Engineer: The target is a bacterial dihydrofolate reductase. What chemical problem does this site pose for an antibody?

Analyst: It is a mixed surface. A greasy, tyrosine-rich patch lies beside loops carrying lysines, a histidine and exposed backbone, with acids close by. A binder has to bury oil in one place and match charge and hydrogen bonds in another. All structures and outcomes here are computed, not measured, so real binding may differ.

Engineer: These are the sequences, with HC for the antibody's heavy chain and LC for its light chain, each numbered straight along the chain.

Target: MAKKTILYIAMSQDGFISGENDNLDFLNEYQVEGEDYGYANFISSIDFIVVGRKTYEKVLAMGYPYHNNKKVFVITRNSKESKNENLTFYNGNIKTLICQLKDSTNKHIYCDGGAELASYMLKSNLIDRLILSVIPLKLHKGTLLFENGLAPNAFELRKKEEYKSGLIQYCYELNI

Starting antibody, the first reference: VH: QVQLVQSGGGLVKPGGSLRLSCAASGFTFSNHDMSWIRQAPGKGLEWVSDINHVGGGTEYADFVKGRLTISRDNVKNSMYLHMNSLRVEDTAVYYCAREGGAFNVWGQGTLVTVSA VL: EIVMTQSPGTLSLSPGETATLSCRASQMELLPREAWYQQRRGQAPRLLIYGTKPNKTDTPDRFRGSGSGTDFILTISRLEPEDFAVYYCQYISLNIETFGQGTKLEIK

Here is the predicted structure of the unmutated complex.
Amino acid sequence: MAKKTILYIAMSQDGFISGENDNLDFLNEYQVEGEDYGYANFISSIDFIVVGRKTYEKVLAMGYPYHNNKKVFVITRNSKESKNENLTFYNGNIKTLICQLKDSTNKHIYCDGGAELASYMLKSNLIDRLILSVIPLKLHKGTLLFENGLAPNAFELRKKEEYKSGLIQYCYELNI
Amino acid sequence: QVQLVQSGGGLVKPGGSLRLSCAASGFTFSNHDMSWIRQAPGKGLEWVSDINHVGGGTEYADFVKGRLTISRDNVKNSMYLHMNSLRVEDTAVYYCAREGGAFNVWGQGTLVTVSA
Amino acid sequence: EIVMTQSPGTLSLSPGETATLSCRASQMELLPREAWYQQRRGQAPRLLIYGTKPNKTDTPDRFRGSGSGTDFILTISRLEPEDFAVYYCQYISLNIETFGQGTKLEIK
């Protein structure tokens, strides 16, 4: 089927993907035991993960095992060798990488952020689907997802799912 | 029991000032964003201002910007609206409300009357 | 600027009937969701529905929300005397939170 590059990300009610100084504390209260907000089903559809260096380092420090059966491409200017065959530090053109990944899989590509990578990929028309998890809290300050990036009318809302915690997940598809 | 109890309304002349208070009980106040909403006599609901759960983030409707100041005290479980340079068109019942996607808890309302 | 329009302005029905209240946003906004509030005479508003279903434990199952995008419906089945009140919709999006002007549900 059609291969998609998917941005899967959480945000505040007012559109911030992080607070000031990259603070993520607003997410902590929505980590509810037994609830994954559809992540297991989402990740089963993914072959490749593309992630910014800062986000990779932060997630790795939190103990998340990126390397479990998915190939991870860390976007960085400082190439490193990796002993893990599922981990690549990528210093090349991101458009070229996405094209190559789509040609080599029957599944999807997952953009895991951070904000700089997500914004670049949105502005470069490299994102086909948005899965946005909206936390019912406002930050008023921080990093916006849609600042000078994607016009809202480029994507069409396909699904809205409401969770008991108050989190609402929106699925947007790129208009053809 | 989850509750918001308001105080501080009254009658003032144009150009006057008031301070509205909203006291919370029955929930962890510091975990919730808060808003002020007003209703002029015989009219609908109109959002006025909000403040995020830590107090550092505020927003105001254009018609009140520069005249009203929202604040909160998470130790006292209270929210405030300082109203300055009041105009006749500010006459309304003012409600405090707890946010959670929508306004899921409301105070009883406080009447502010601005009349010469 | 987004304008929320509720219709009808007034709806006259008898207990036991079904009420259908409409709310329309003038344009689509990003990350849209809706809420419905009830205001009985002399009381503060209260939240009935967030999204399309009753979200509060004290909202009777006879209250149902539906719709998507810019068009929202509140359906109240088997009207009870306490249901005769003013109802406000609210459109909530990334950039705005706007109330409709209200629908008065009155007893015939």
């Amino acid at each position: 089927m059609a291969k998609k590059t998917i941005l899967y990300i959480a945000m505040s009610q007012d559109g911030f993907i992080s607070g000031e100084n990259d603070n993520l504390d607003f997410l902590n209260e929505y980590q509810v035991e037994g609830e994954d907000y559809g992540y297991a089903n989402f990740i089963s559809s993914i072959d490749f993960i593309v992630v910014g260096r800062k986000t990779y380092e932060k997630v790795l420090a939190m103990g998340y095992p990126y390397h479990n059966n998915k190939k991870v491409f860390v976007i960085t200017r400082n190439s490193k060798e990796s002993k893990n065959e599922n981990l690549t530090f990528y210093n090349g053109n991101i458009k070229t990488l996405i094209c190559q990944l789509k040609d080599s899989t029957n599944k999807h590509i997952y953009c895991d952020g951070g904000a700089e990578l997500a914004s670049y990929m949105l502005k470069s028309n490299l994102i086909d689907r948005l899965i946005l998890s909206v936390i019912p809290l406002k930050l008023h300050k921080g990093t916006l997802l849609f600042e000078n990036g994607l016009a809202p009318n480029a994507f069409e809302l396909r699904k809205k799912e409401e969770y008991k915690s108050g989190l609402i997940q929106y699925c947007y598809e790129l208009n053809i | 029991q989850v509750q918001l109890v308001q105080s501080g309304g009254g009658l003032v002349k144009p150009g006057g000032s008031l301070r509205l208070s909203c006291a919370a009980s029955g929930f962890t106040f510091s975990n919730h964003d808060m808003s002020w909403i007003r209703q002029a006599p015989g009219k609908g609901l109109e959002w006025v201002s909000d403040i995020n759960h830590v107090g550092g983030g505020t927003e105001y409707a254009d018609f009140v910007k520069g005249r009203l100041t929202i604040s909160r005290d998470n130790v006292k479980n209270s929210m405030y609206l300082h109203m300055n340079s009041l105009r006749v068109e500010d006459t309304a019942v003012y409600y405090c409300a707890r946010e959670g996607g929508a306004f899921n808890v409301w105070g009883q309302g406080t009447l502010v009357t601005v009349s010469a | 600027e987004i304008v929320m329009t509720q219709s009808p302005g007034t709806l006259s029905l008898s207990p036991g009937e079904t009420a259908t209240l409409s709310c329309r946003a003038s344009q689509m906004e990003l990350l849209p969701r809706e809420a419905w509030y009830q205001q009985r005479r002399g009381q503060a508003p209260r939240l009935l529905i967030y999204g399309t279903k009753p979200n509060k434990t004290d909202t009777p199952d006879r209250f149902r929300g539906s719709g998507s995008g810019t068009d929202f419906i509140l359906t109240i089945s088997r009207l009870e005397p306490e249901d005769f009140a003013v109802y406000y919709c609210q459109y909530i999006s990334l950039n705005i939170e706007t109330f409709g002007q209200g629908t008065k549900l009155e007893i015939k």

Engineer: The first candidate has two mutations: threonine in place of HC Gly100 and phenylalanine in place of LC Leu30. What were the old residues doing?

Analyst: HC Gly100 only grazes target Pro136, while LC Leu30 rests against target Phe146, Pro152 and Tyr172. The candidate is more likely to bind, by the model, and becomes the reference. Thr100 now sits against Pro136, and Phe30 reaches Leu130, Leu132 and Ala151 as well as the original three. A larger, aromatic side chain probably fills the greasy patch better, though the pair doesn't show which mutation matters more.

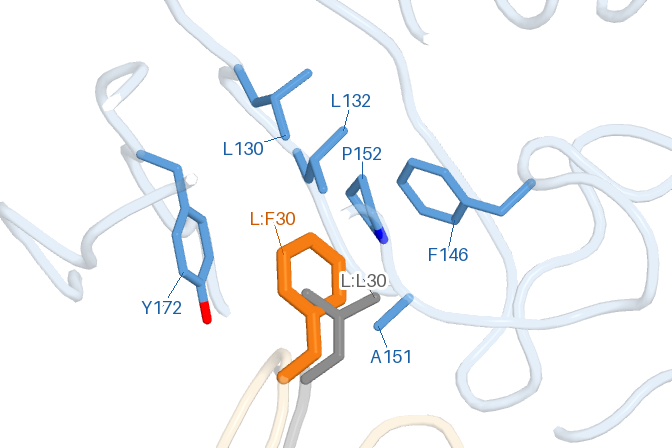
Phenylalanine in place of LC Leu30, with the old side chain gray, the new one orange and target residues Leu130, Leu132, Phe146, Ala151, Pro152 and Tyr172 blue. The close-ups each come from a single predicted structure, whose polar contacts are dashed; the text goes by what most predictions agree on, which may be fewer bonds.

Engineer: Next, lysine in place of HC Glu99, with glycine in place of LC Pro32.

Analyst: HC Glu99 forms a salt bridge with target Lys138 and a hydrogen bond to Gln13. LC Pro32 lies against Leu157 and Tyr170, and its backbone hydrogen-bonds to Lys160 and Tyr170. This candidate is far less likely to bind, by the model, so the reference stands. Lys99 puts positive charge beside Lys138, and Gly32 keeps only slight contact with Lys160 and Tyr170. Charge repulsion is a likely contributor, but the two losses can't be separated.

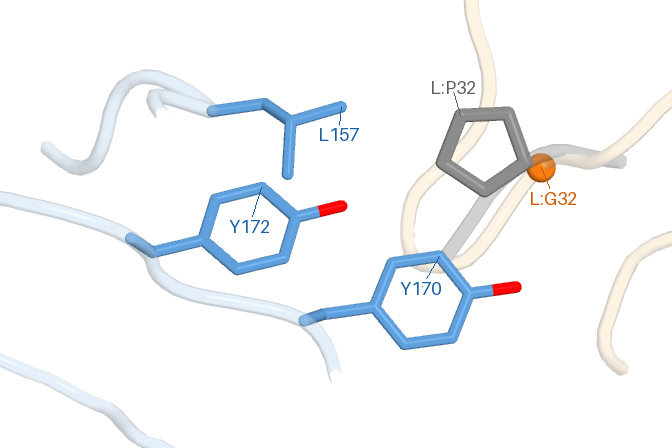
Glycine in place of LC Pro32, near target Leu157, Tyr170 and Tyr172.

Engineer: What about glycine in place of LC Leu31 and phenylalanine in place of LC Glu97?

Analyst: LC Leu31 nestles among target Leu132, Val134, Tyr170 and Tyr172, with a backbone hydrogen bond to Tyr172. LC Glu97 pairs with Lys138 and hydrogen-bonds to Gln13. The candidate comes out behind in the prediction and is dropped. Gly31 keeps the backbone bond but has no side chain to bury, and Phe97 has only marginal contact with Lys138. The whole pose also shifts, with HC Asp33 now forming a salt bridge to Lys138. Losing greasy contact and an acid together may explain the drop.

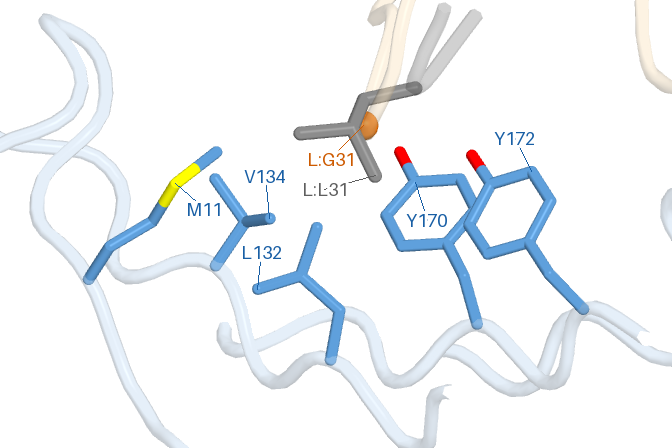
Glycine in place of LC Leu31, with target Met11, Leu132, Val134, Tyr170 and Tyr172.

Engineer: Now two heavy-chain mutations: leucine in place of HC Gly56 and phenylalanine in place of HC Thr100.

Analyst: The backbone of HC Gly56 hydrogen-bonds to target Lys141, and HC Thr100 sits against Pro136. Together the replacements are expected to reduce affinity, and the reference is unchanged. Phe100 still covers Pro136, but Leu56 loses the hydrogen bond and hardly meets Lys141. That lost bond is a plausible cause, though Phe100 can't be cleared.

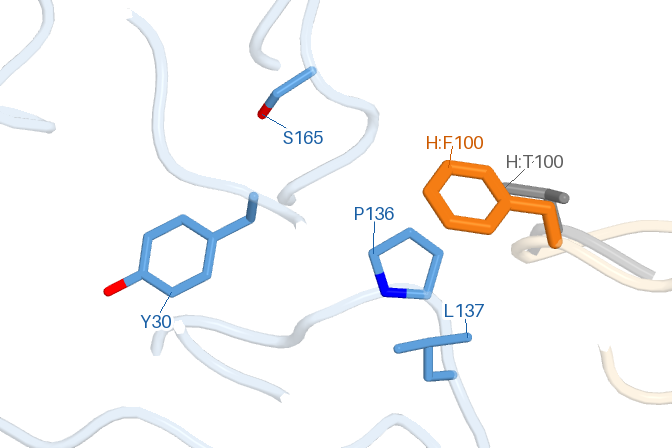
Phenylalanine in place of HC Thr100, with target Tyr30, Pro136, Leu137 and Ser165.

Engineer: Consider tyrosine in place of HC Thr58 and glutamate in place of LC Arg33.

Analyst: HC Thr58 has slight contact with target His140, and LC Arg33 lies against Gln13 and Ile168. By the model, this candidate is less likely to bind than the reference, which stays. Tyr58 gains nothing clear. Glu33 forms a salt bridge with Lys160 but also sits near Glu162, a like charge that may offset the gain. Elsewhere, HC Glu59 loses its contact with His140, and LC Asn95 its hydrogen bond to the backbone of Gly149.

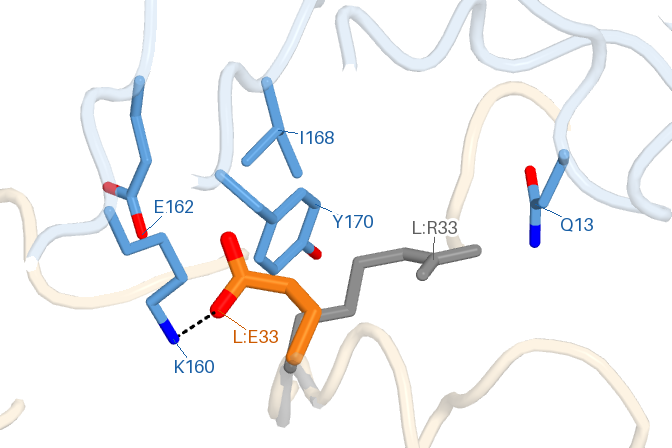
Glutamate in place of LC Arg33, with target Gln13, Lys160, Glu162, Ile168 and Tyr170.

Engineer: The next candidate puts glycine in place of LC Phe30 and serine in place of LC Glu97.

Analyst: LC Phe30 covers the greasy patch from Leu130 to Tyr172 on the target, and LC Glu97 holds Lys138 and Gln13. The candidate falls far behind in the prediction, and the reference stays. The model settles on no reliable placement, so there are no new contacts to read. The mutations remove an aromatic side chain and a negative charge at once, and either loss could contribute.

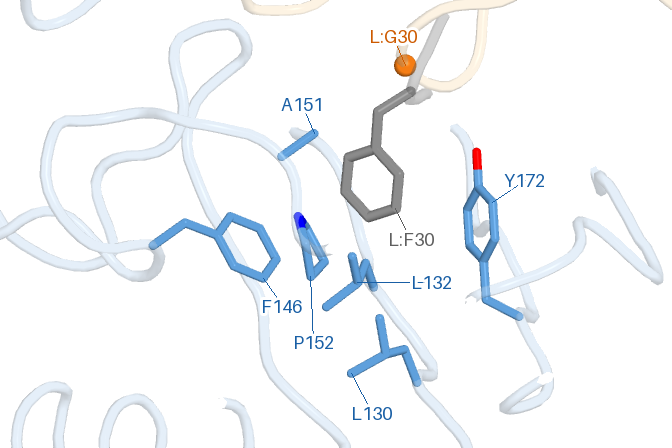
Glycine in place of LC Phe30, the variant laid onto the earlier design's pose, with target Leu130, Leu132, Phe146, Ala151, Pro152 and Tyr172.

Engineer: Here is a single mutation: isoleucine in place of HC Asn52.

Analyst: The side chain of HC Asn52 hydrogen-bonds to the backbone of target Leu139. Replacing it is expected to reduce affinity greatly, so the reference is kept. Again the predicted placement can't be trusted, and no new contacts can be described. The likely reason is polarity: isoleucine's side chain can't form a hydrogen bond.

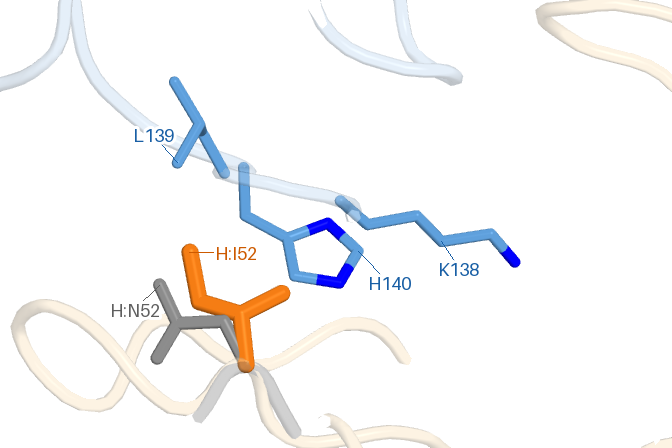
Isoleucine in place of HC Asn52, the variant laid onto the earlier design's pose, with target Lys138, Leu139 and His140.

Engineer: And tyrosine in place of HC Glu59 with leucine in place of LC Pro32?

Analyst: HC Glu59 rests on target His140. LC Pro32 touches Leu157 and Tyr170 and makes backbone hydrogen bonds to Lys160 and Tyr170. The pair is far less likely to bind, by the model, and isn't carried forward. With no dependable pose, the contacts can't say why, or which mutation does the harm.

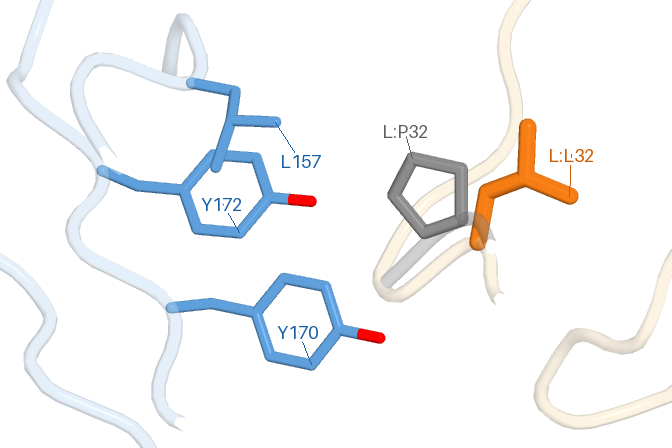
Leucine in place of LC Pro32, with target Leu157, Tyr170 and Tyr172.

Engineer: Back to HC Gly56, this time with aspartate in its place and nothing else altered.

Analyst: That glycine offers its backbone to target Lys141. The candidate comes out ahead in the prediction and becomes the new reference. Asp56 keeps the backbone hydrogen bond, yet places its negative charge near Glu20. The listed contacts don't really explain the gain; attraction to the positive charge of Lys141 is possible, but no salt bridge is predicted.

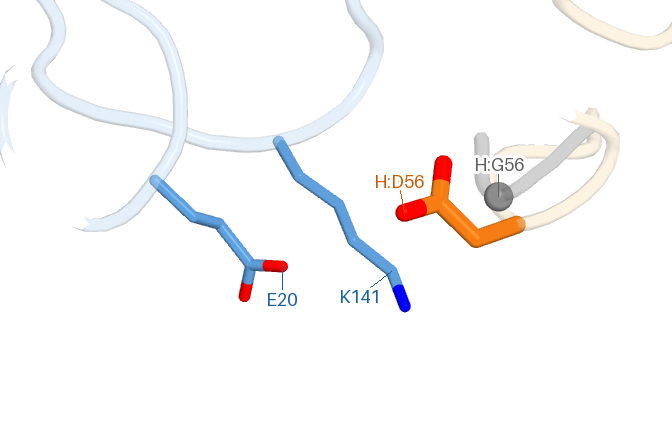
Aspartate in place of HC Gly56, with target Glu20 and Lys141.

Engineer: With Asp56 in the reference, try proline in place of LC Leu31 and aspartate in place of LC Glu34.

Analyst: LC Leu31 is buried among target Met11, Leu132, Val134, Tyr170 and Tyr172, with backbone hydrogen bonds to both tyrosines. LC Glu34 forms a salt bridge with Lys160. The candidate is about level with the reference in the prediction, so the reference stays. Pro31 keeps Met11, Leu132 and Tyr172 but loses the backbone bonds, and the shorter Asp34 has no lasting contact. New contacts from HC His53 to Leu137 and from the HC Gly101 backbone to Gln13 may compensate.

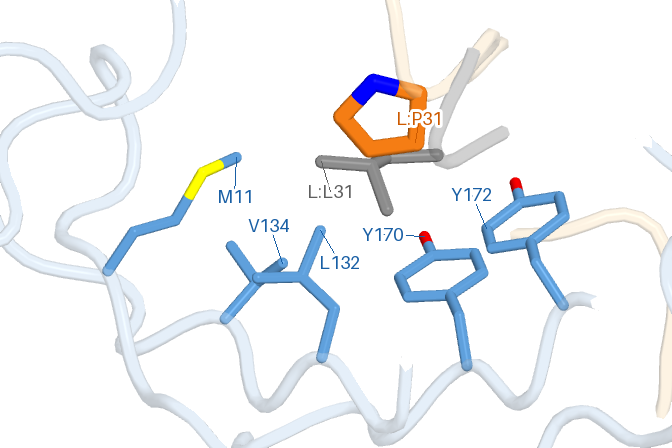
Proline in place of LC Leu31, with target Met11, Leu132, Val134, Tyr170 and Tyr172.

Engineer: Next, leucine in place of LC Tyr50 and tyrosine in place of LC Leu94.

Analyst: LC Tyr50 leans on target Ile168, and LC Leu94 on Asp14. Expected affinity is essentially unchanged, and the reference remains. Tyr94 spreads over Asp14, Gly15, Gly149 and Ala151 and hydrogen-bonds to the backbone of Gly149. Leu50, however, has little left to touch, and LC Leu31 loses Met11 and Leu132. The gains and losses may cancel.

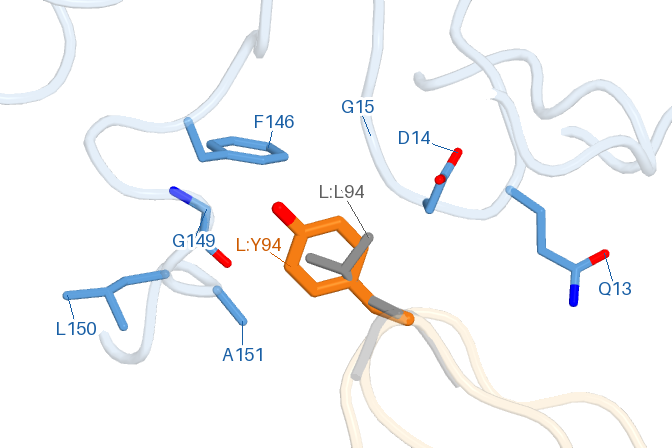
Tyrosine in place of LC Leu94, with target Gln13, Asp14, Gly15, Phe146, Gly149, Leu150 and Ala151.

Engineer: What follows from asparagine in place of HC Asp33 and serine in place of LC Arg33?

Analyst: HC Asp33 sits against target Leu137 and hydrogen-bonds to the backbone of Lys138. LC Arg33 lies against Gln13 and Ile168. This candidate is more likely to bind, by the model, and becomes the reference. Asn33 keeps the hydrogen bond and moves its contact to Lys138 itself, while Ser33 makes only faint contacts. The HC Gly101 backbone also gains a hydrogen bond to Gln13. That bond may help, but the contacts don't show which mutation earns the gain.

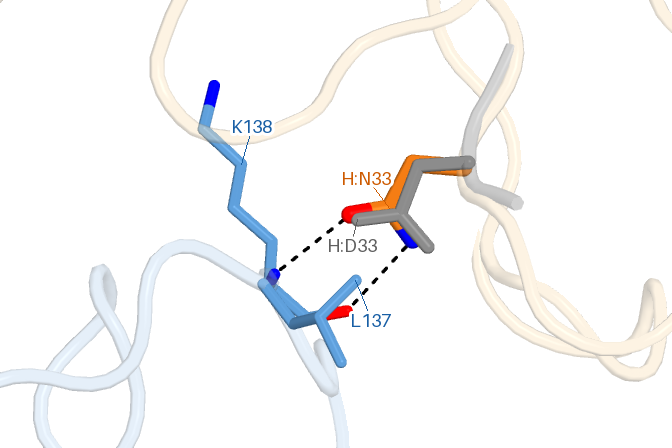
Asparagine in place of HC Asp33, with target Leu137 and Lys138.

Engineer: Now leucine in place of HC Glu59 and tryptophan in place of LC Lys56.

Analyst: HC Glu59 rests on target His140, and LC Lys56 merely brushes Lys164. The result is a near tie in the prediction, and the reference is kept. Leu59 still covers His140, and Trp56 reaches Pro136 and Gly166, but LC Glu97 loses its hydrogen bond to Gln13. That loss may offset the tryptophan's extra contact.

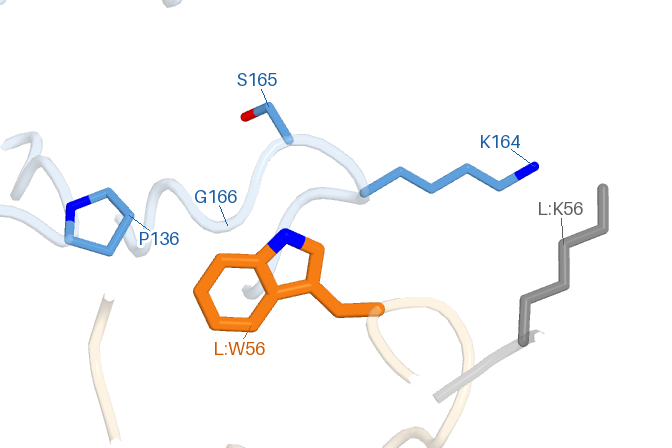
Tryptophan in place of LC Lys56, the old binder laid onto the new pose, with target Pro136, Lys164, Ser165 and Gly166.

Engineer: The next pair is leucine in place of HC Asp50 and tryptophan in place of LC Glu29.

Analyst: HC Asp50 has a salt bridge with target Lys138 and a hydrogen bond to His140; LC Glu29 is only marginally in touch with Tyr172. The candidate is far less likely to bind, by the model, and the reference stands. Leu50 scarcely meets Lys138, and Trp29 finds no stable partner. Losing the charge that pairs with Lys138 is the likelier cause, though the tryptophan isn't ruled out.

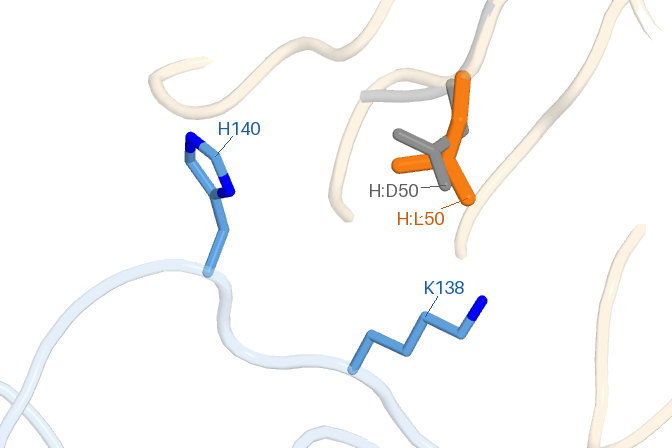
Leucine in place of HC Asp50, with target Lys138 and His140.

Engineer: Then a single mutation, leucine in place of LC Phe30.

Analyst: LC Phe30 covers target Leu130, Leu132, Phe146, Ala151, Pro152 and Tyr172. Leucine alone is expected to reduce affinity, so phenylalanine stays in the reference. Leu30 keeps only Tyr172. It is smaller and not aromatic, which probably leaves the patch poorly filled.

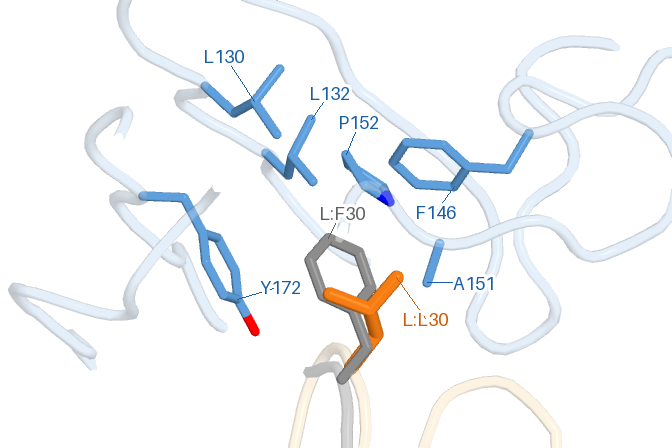
Leucine in place of LC Phe30, with target Leu130, Leu132, Phe146, Ala151, Pro152 and Tyr172.

Engineer: And glutamine in place of HC Thr100 with glycine in place of LC Lys56?

Analyst: HC Thr100 rests against target Pro136, and LC Lys56 has slight contact with Lys164. The candidate comes out neither ahead nor behind in the prediction, and the reference is retained. Gln100 still covers Pro136, and Gly56 touches nothing consistently. Little of the interface was at stake, which fits the result.

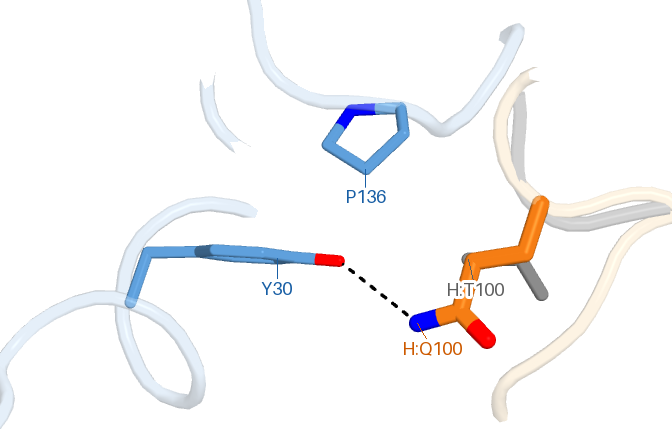
Glutamine in place of HC Thr100, with target Tyr30 and Pro136.

Engineer: Which design is the best overall?

Analyst: The current reference, which carries Asn33, Asp56 and Thr100 in HC and Phe30 and Ser33 in LC. By the model it is far more likely to bind than the starting antibody.

Final antibody: VH: QVQLVQSGGGLVKPGGSLRLSCAASGFTFSNHNMSWIRQAPGKGLEWVSDINHVGDGTEYADFVKGRLTISRDNVKNSMYLHMNSLRVEDTAVYYCARETGAFNVWGQGTLVTVSA VL: EIVMTQSPGTLSLSPGETATLSCRASQMEFLPSEAWYQQRRGQAPRLLIYGTKPNKTDTPDRFRGSGSGTDFILTISRLEPEDFAVYYCQYISLNIETFGQGTKLEIK

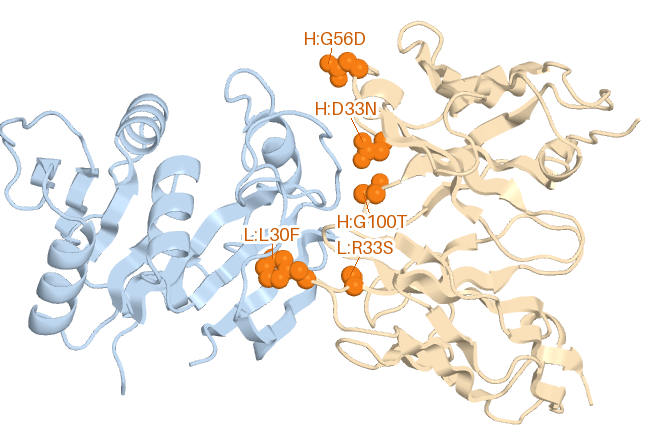
The whole final complex, target pale blue and binder pale orange, with the side chains that differ from the start as orange spheres.

Engineer: So what does this target want from a binder?

Analyst: The predictions favor a large aromatic at LC 30 over the greasy patch; leucine there does worse on its own. They favor asparagine at HC 52, where its side chain bonds to target backbone and isoleucine alone is very costly. At HC 56, aspartate helps on its own, for reasons the contacts leave open.

Around target Lys138, they favor keeping the acids at HC 50, HC 99 and LC 97. Every candidate that replaces one does worse, though always alongside a second mutation. LC Pro32 also looks worth keeping, with the same caution. Asparagine at HC 33 and serine at LC 33 arrive together in an improvement, so their credit is shared.

Other positions look more forgiving. HC 100 accepts threonine or glutamine against Pro136, while phenylalanine appears only in a weaker pair. LC 56 tolerates tryptophan or glycine in the pairs tried. What to avoid, on these predictions, is positive charge facing Lys138, a small side chain over the greasy patch, and a greasy one where HC Asn52 makes its hydrogen bond.